The starting design is a 92-residue minibinder that sets its first two helices, and the loop between them, against loops of a Rieske domain-containing protein from Flavobacteriaceae.

Target: MKKLALLFLSLLFTASCSKNDVNNKNPFLPNYSFDTGDLINTALPLYSTLNNAGSHFTIGNNYGINGVVIYYSGTNYSAFELSDPNHTLQTCSILSIQGVVATCSCDDGNSYDILVGLPREGTTGQYTLKPYFVEVIENNQFGKIIRIYNN

Starting binder: SNMTREEIEAFVELFVQNKIEIMQQNPEMAAYFLEMMKENYKKDDEIGDLVYERMKKELPKIKDPKFKELLRKFVEELGKFIEEYKKRKAQQ

Co-folded model of the target and the binder:
């Protein structure tokens, strides 16, 4: 069956594109393990904005290298490191959030969307925002528990 | 802001634990965090004093001798900065 052979060839092509796994390292930003557990509970007033599509929340500098922004699309949550991924860390490498844009404080023109972490026009370098894993571990009529972690 | 003392102390505890965990897994981050803490101290020396005191409390809990020595040097350098900062501020 030639259609099955084409499907297998297509699967081999996707397996061959494992460069993304090899290029998941960023030379400027280390990995470390962390886990927010049940901290982020959208039934609580502090986190309740995360029930709204298009909202975001920053959990501050006690998680991540320089903090973590969480974005809700209306269907899923994304989480990103608030350090500029495109140069050696400096005290100005902290990304500030305005709307859905994370801007480097080094006055270097670097900025990123917080939807998917892509660099915006004017950014020097090719790295995206460093993503963290997100899991919704509880979802009920009062809210959600959102777990953010890194391995 | 207008955080209570208890809220500030809880933040300081988690912040220090987070940076220690990063440095333990990535010792090269020590230089960056030292400079960050010096800059933060200039912005808020009351919170900065709490960070420094908490770092000192965590140091004897470190079991790994290699990391304990790295952290000891970190705390020593932060302490020297704080001492010099306070001296210069008093002379102004």
């Amino acid at each position: 069956m030639k259609k099955l052979a084409l499907l297998f060839l297509s699967l081999l092509f996707t397996a061959s594109c494992s460069k993304n796994d090899v290029n998941n390292k960023n030379p400027f930003l280390p990995n470390y393990s962390f886990d927010t557990g049940d901290l982020i509970n959208t039934a609580l007033p502090l986190y309740s904005t995360l029930n709204n599509a298009g909202s975001h929340f920053t959990i501050g500098n006690n998680y991540g290298i320089n903090g973590v922004v969480i974005y809700y699309s209306g269907t899923n949550y994304s989480a990103f490191e608030l350090s500029d991924p495109n140069h050696t860390l400096q005290t100005c490498s902290i990304l500030s959030i305005q709307g859905v844009v994370a801007t480097c404080s080094c006055d270097d023109g670097n900025s990123y969307d917080i939807l998917v972490g892509l660099p915006r026009e004017g950014t020097t370098g090719q790295y995206t925002l460093k993503p963290y894993f997100v899991e919704v571990i509880e979802n009920n009529q009062f809210g959600k528990i959102i777990r953010i972690y890194n391995n | 802001s207008n955080m209570t003392r208890e809220e500030i102390e809880a933040f300081v505890e988690l912040f220090v634990q987070n940076k220690i965990e990063i440095m333990q897994q990535n010792p090269e981050m020590a230089a960056y965090f030292l400079e960050m803490m010096k800059e933060n101290y200039k912005k808020d020396d009351e919170i900065g004093d709490l960070v420094y005191e908490r770092m000192k409390k965590e140091l004897p809990k470190i079991k790994d001798p290699k990391f304990k020595e790295l952290l000891r040097k970190f705390v020593e350098e932060l302490g020297k900065f704080i001492e010099e900062y306070k001296k210069r501020k008093a002379q102004q």

Helix 1 lies along the target's Y32, S33, N61, N62 and I65. The connecting loop meets target P30 and N31, and helix 2 reaches target P30, I65, N66 and L89 to T91. All structures and binding changes here are computed, not measured. Each mutant carries one mutation in the parent sequence, meaning the best binder so far.

How does K19->T change affinity for the target?

Result: It is predicted to lower it. K19, on binder helix 1, hydrogen-bonds to the target's N61 side chain and to the backbone of N61 and I65. Threonine is probably too short to reach them, and the mutant cannot be placed reliably on the target.

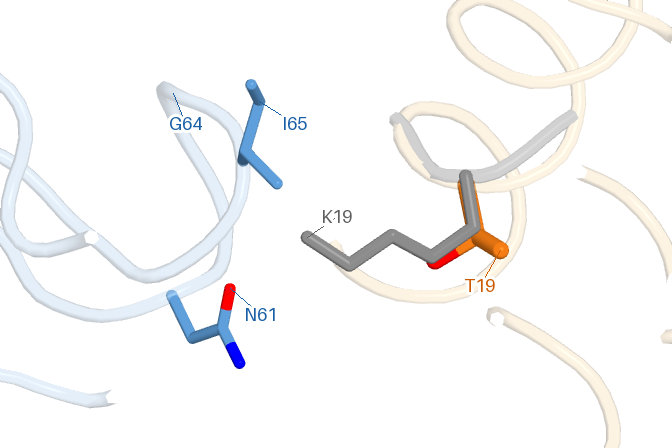
K19->T overlaid on the parent's pose, with the old side chain gray, the new one orange and target N61, G64 and I65 blue. In every panel, a dashed line is a polar contact in that particular model; a bond that most other predictions lack is treated as absent in the text.

Does the binder bind the target better with M29->W?

Result: No, it is predicted to bind worse. M29, on binder helix 2, rests against target P30 and L89. The mutant's placement is uncertain, but a rigid indole may be too bulky for a spot that accommodates flexible methionine.

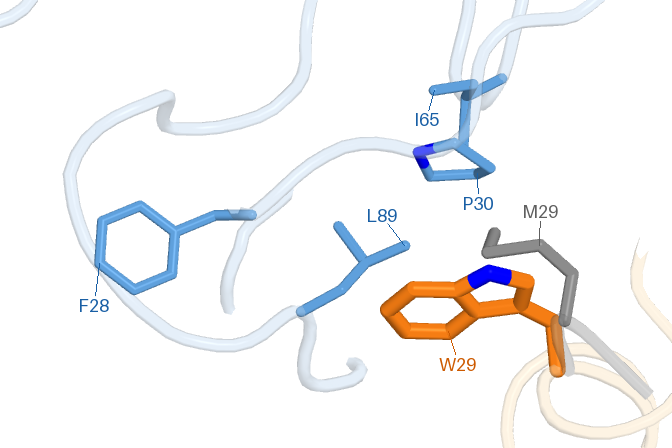
M29->W beside target F28, P30, I65 and L89.

Any binding penalty from K19->Y?

Result: Yes, a predicted penalty. No dependable binding arrangement emerges. Tyrosine is longer than threonine, but its stiff ring and single hydroxyl seem unable to reproduce lysine's hydrogen bonds to target N61 and I65.

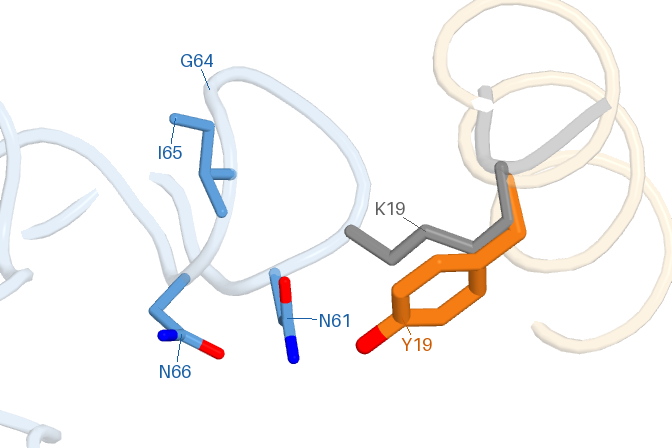
K19->Y overlaid on the parent's pose, near target N61, G64, I65 and N66.

With E21->Q, is binding to the target tightened or loosened?

Result: Tightened, according to the prediction. E21, on binder helix 1, has no steady contact, whereas Q21 lies against target Y32 and hydrogen-bonds to the backbone of target S33. A neutral amide can donate a hydrogen bond and is easier to bury than a carboxylate, which may explain the gain. Q21 joins the parent sequence.

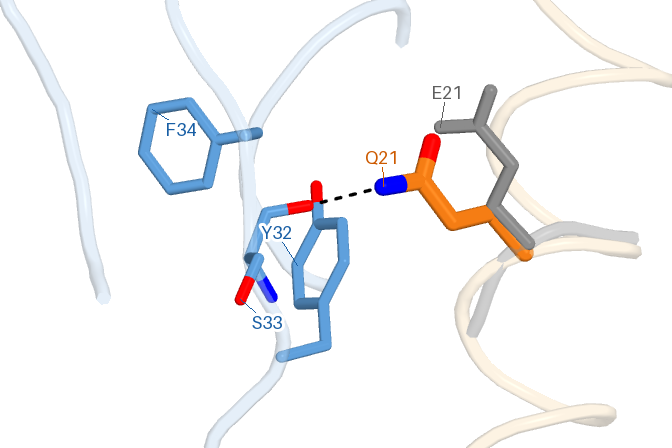
E21->Q beside target Y32, S33 and F34.

Is binding impaired by N18->D?

Result: Yes, modelled binding is impaired. N18, on binder helix 1, hydrogen-bonds to target Y32 and the backbone of N61, N62 and G64. Aspartate still sits against N62 but loses all these bonds. The two side chains are nearly the same shape, so the missing donor or the added charge is the likely cause.

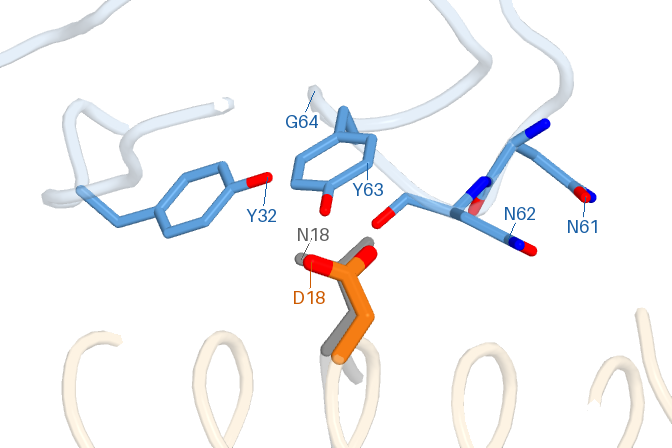
N18->D among target Y32 and N61 to G64.

Would K19->R be considered an affinity-maturing change?

Result: No, it erodes predicted affinity. Arginine keeps the bond to the target's I65 backbone but loses those to N61. Binder M36 gains contact with target T91 and I94, while binder N18, Q21 and F33 lose their links to target G64, S33 and I65, respectively. Positive charge alone seems insufficient, perhaps because the larger group shifts the interface.

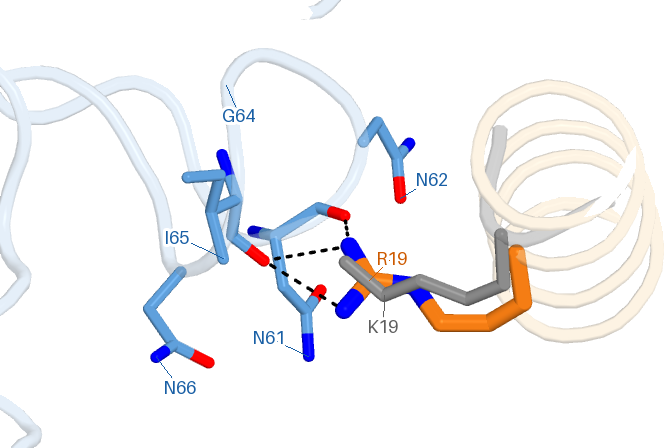
K19->R near target N61, N62 and G64 to N66.

How does E35->P change affinity for the target?

Result: It is expected to raise it. Either residue at this helix 2 position only grazes target T91, so the contacts do not explain the gain. P35 enters the parent sequence alongside Q21.

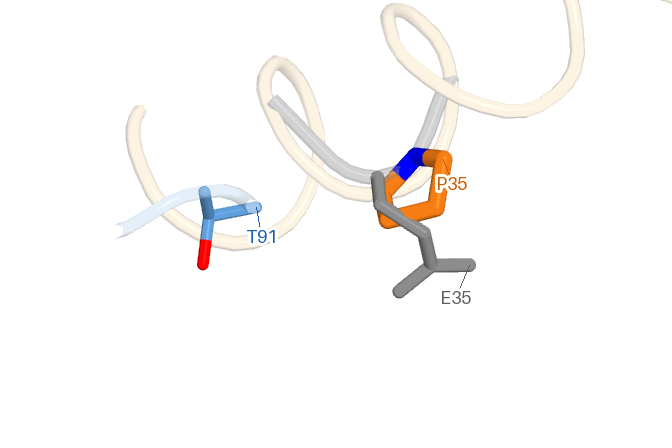
E35->P near target T91.

Does the binder bind the target better with F15->K?

Result: No, far worse in the prediction. F15, on binder helix 1, covers target N61, and its backbone hydrogen-bonds to target N62. Lysine hardly reaches either. Binder N18 also loses its bond to the N62 backbone, and binder K19 its bonds to the N61 side chain and target I65 backbone. The ring may hold this polar network in place.

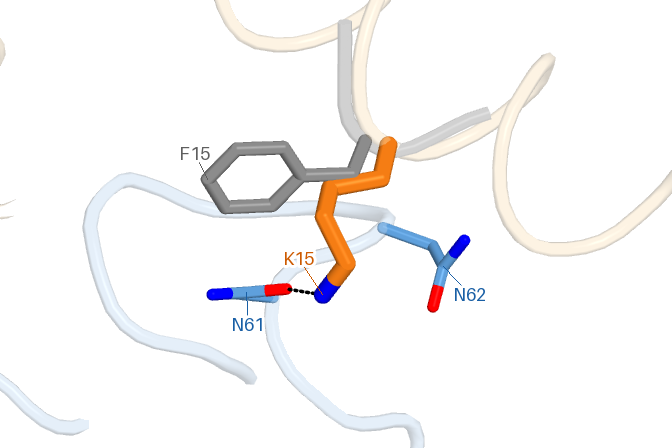
F15->K beside target N61 and N62.

Any binding penalty from F15->I?

Result: Yes, a large computed penalty. Isoleucine only brushes target N61 and N62, and the bonds from binder N18 to the N62 backbone and binder K19 to the N61 side chain again disappear. Being hydrophobic is apparently not enough without phenylalanine's reach and flat face.

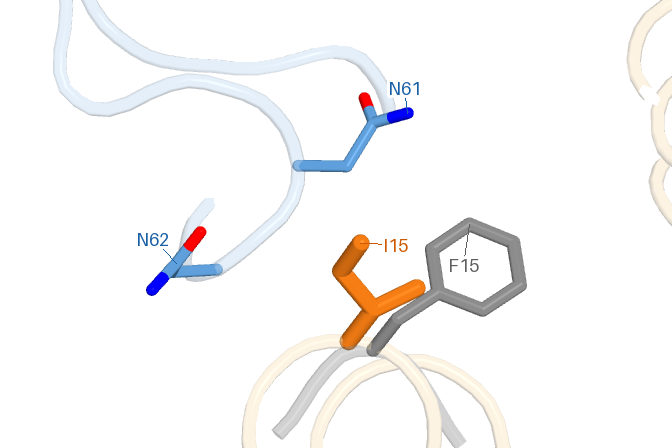
F15->I beside target N61 and N62.

With M29->L, is binding to the target tightened or loosened?

Result: Greatly loosened, as modelled. Leucine keeps contact with target P30 but not L89. Binder N18 also loses its bonds to the target's N61 and G64 backbone, and binder Q21 comes off target Y32. Together with the tryptophan mutant, this suggests that spanning P30 and L89 takes a long, slender side chain.

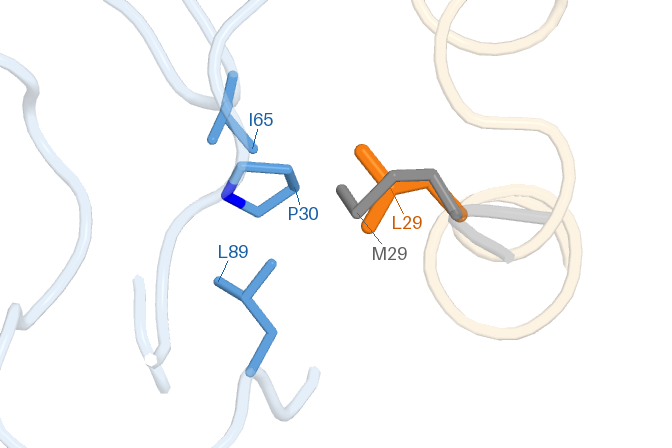
M29->L beside target P30, I65 and L89.

Is binding impaired by E39->K?

Result: Yes, predicted binding is severely impaired. E39, on binder helix 2, leans on target T91, which lysine scarcely meets. Charge reversal may contribute, but no salt bridge is seen, and this small change in contact does not fully explain so large a drop.

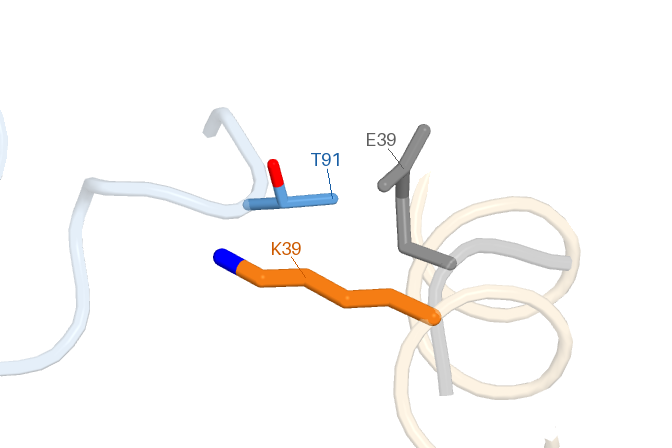
E39->K near target T91.

Would N18->H be considered an affinity-maturing change?

Result: No, computed affinity falls sharply, and the mutant finds no convincing position on the target. Histidine can form hydrogen bonds, but its ring probably cannot fit where asparagine links target Y32 to the backbone of N61, N62 and G64.

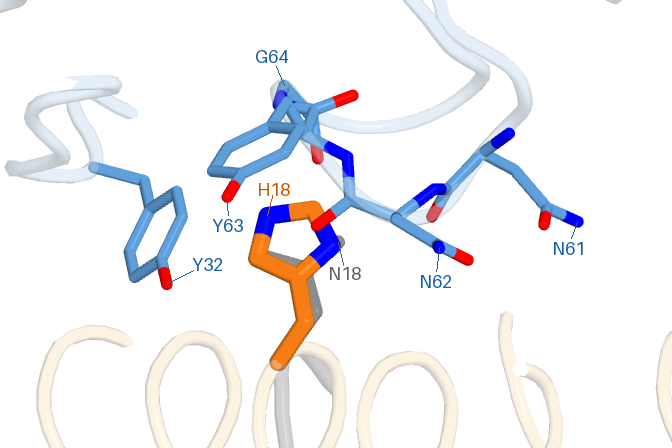
N18->H among target Y32 and N61 to G64.

How does Y32->L in the binder change affinity for the target?

Result: It is predicted to lower it greatly. The binder's own Y32, on helix 2, hydrogen-bonds to target N66 and nestles against N66, L89 and Q90. The mutant has no well-defined docking. Leucine lacks both the hydroxyl and the ring, and either loss could be responsible.

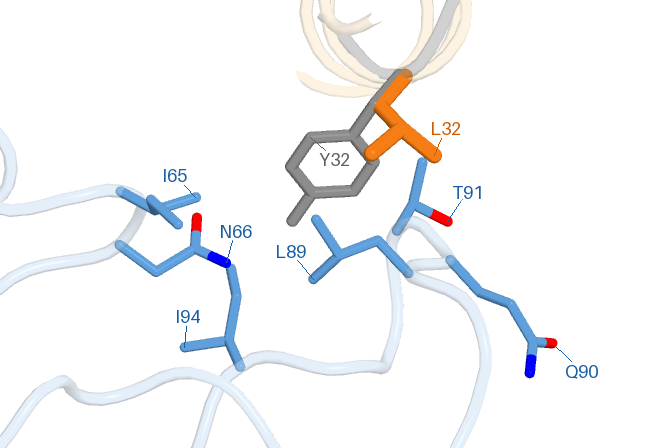
Binder Y32->L overlaid on the parent's pose, near target I65, N66, L89 to T91 and I94.

Does the binder bind the target better with N18->T?

Result: No, it is expected to bind far worse, and its placement is unreliable. Threonine is polar but short and branched, and probably cannot make asparagine's bonds to target Y32 and the backbone around N62. Like aspartate and histidine, it points to a need for that particular amide.

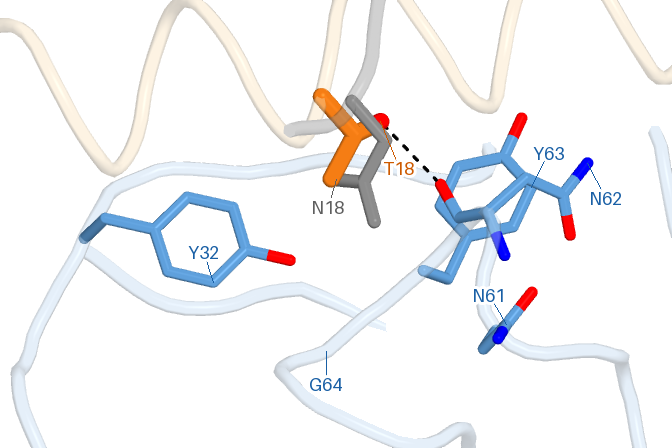
N18->T among target Y32 and N61 to G64.

Any binding penalty from L14->G?

Result: None; it's a predicted bonus. L14, on binder helix 1, presses against target N62, while glycine makes only glancing contact. Removing bulk might let neighbouring residues settle, but no new contact accounts for the gain. The parent sequence now carries G14, Q21 and P35.

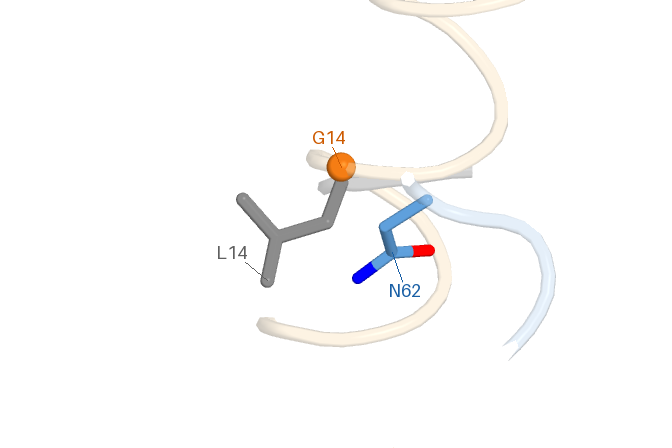
L14->G beside target N62.

With K19->L, is binding to the target tightened or loosened?

Result: Much loosened in the prediction, with no trustworthy bound arrangement. Leucine's side chain cannot hydrogen-bond to target N61 or I65. Given the threonine, tyrosine and arginine mutants, this site seems to need lysine's long chain and compact charged tip together.

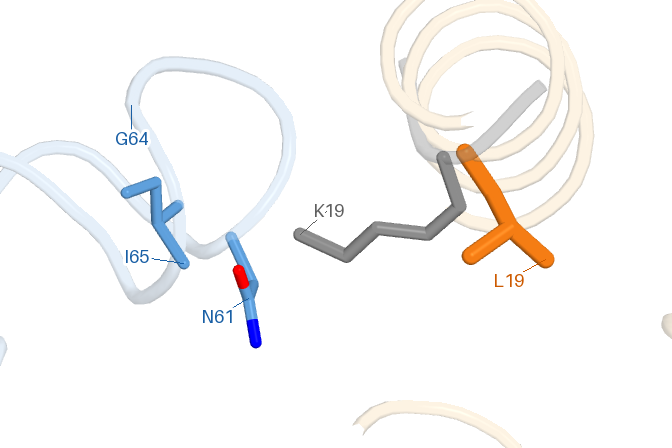
K19->L overlaid on the parent's pose, near target N61, G64 and I65.

Is binding impaired by P35->E?

Result: Not at all; modelled binding is enhanced, and E35 returns to the parent sequence. Both residues merely skim target T91, and binder K19 loses its bond to the target's N61 backbone, so the contacts offer no explanation. The opposite mutation was favored when the binder still had L14, so the preference may depend on context or reflect variation between predictions.

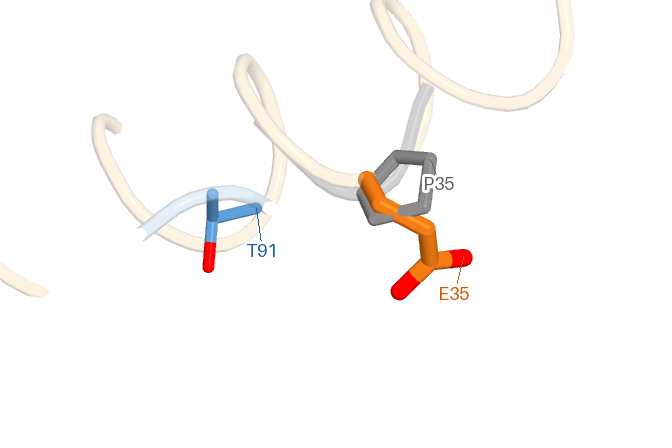
P35->E near target T91.

The best design overall differs from the start by L14->G and E21->Q, and is predicted to bind far better, with a confidently modelled interface.

Final binder: SNMTREEIEAFVEGFVQNKIQIMQQNPEMAAYFLEMMKENYKKDDEIGDLVYERMKKELPKIKDPKFKELLRKFVEELGKFIEEYKKRKAQQ

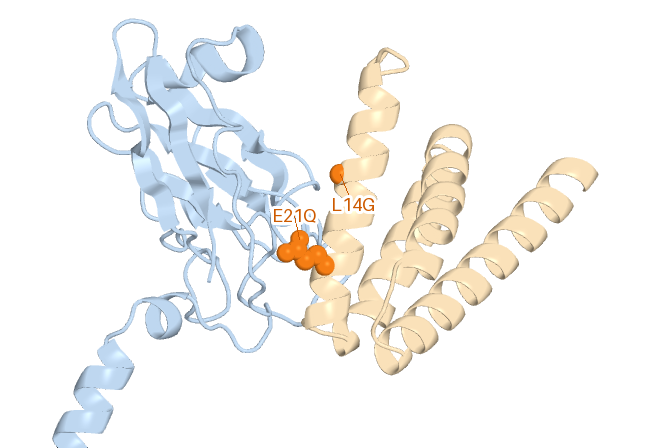
The final complex, with the target pale blue, the binder pale orange and the positions that differ from the start shown as orange spheres.

Against this target, the predictions favor closely fitted hydrogen bonds to its loops, supported by packing. On binder helix 1, that means an aromatic F15 over target N61, the N18 amide between target Y32 and the loop backbone, and K19 reaching target N61 and I65. Neutral Q21 is preferred to glutamate beside target Y32 and S33, and glycine to leucine at binder position 14.

On helix 2, they favor a slender M29 across target P30 and L89, the binder's Y32 against target N66, L89 and Q90, and E39 at target T91. Binder position 35 shows no consistent preference. Binder I22, Q25, N26 and F33 also contact the target, but remain untested.

The changes to avoid are reshaping or charging the amide at binder position 18, replacing the lysine at 19, removing the rings at 15 or 32, adding bulk or branching at 29, and reversing the charge at 39. Even conservative swaps, such as lysine to arginine or methionine to leucine, cost predicted affinity here.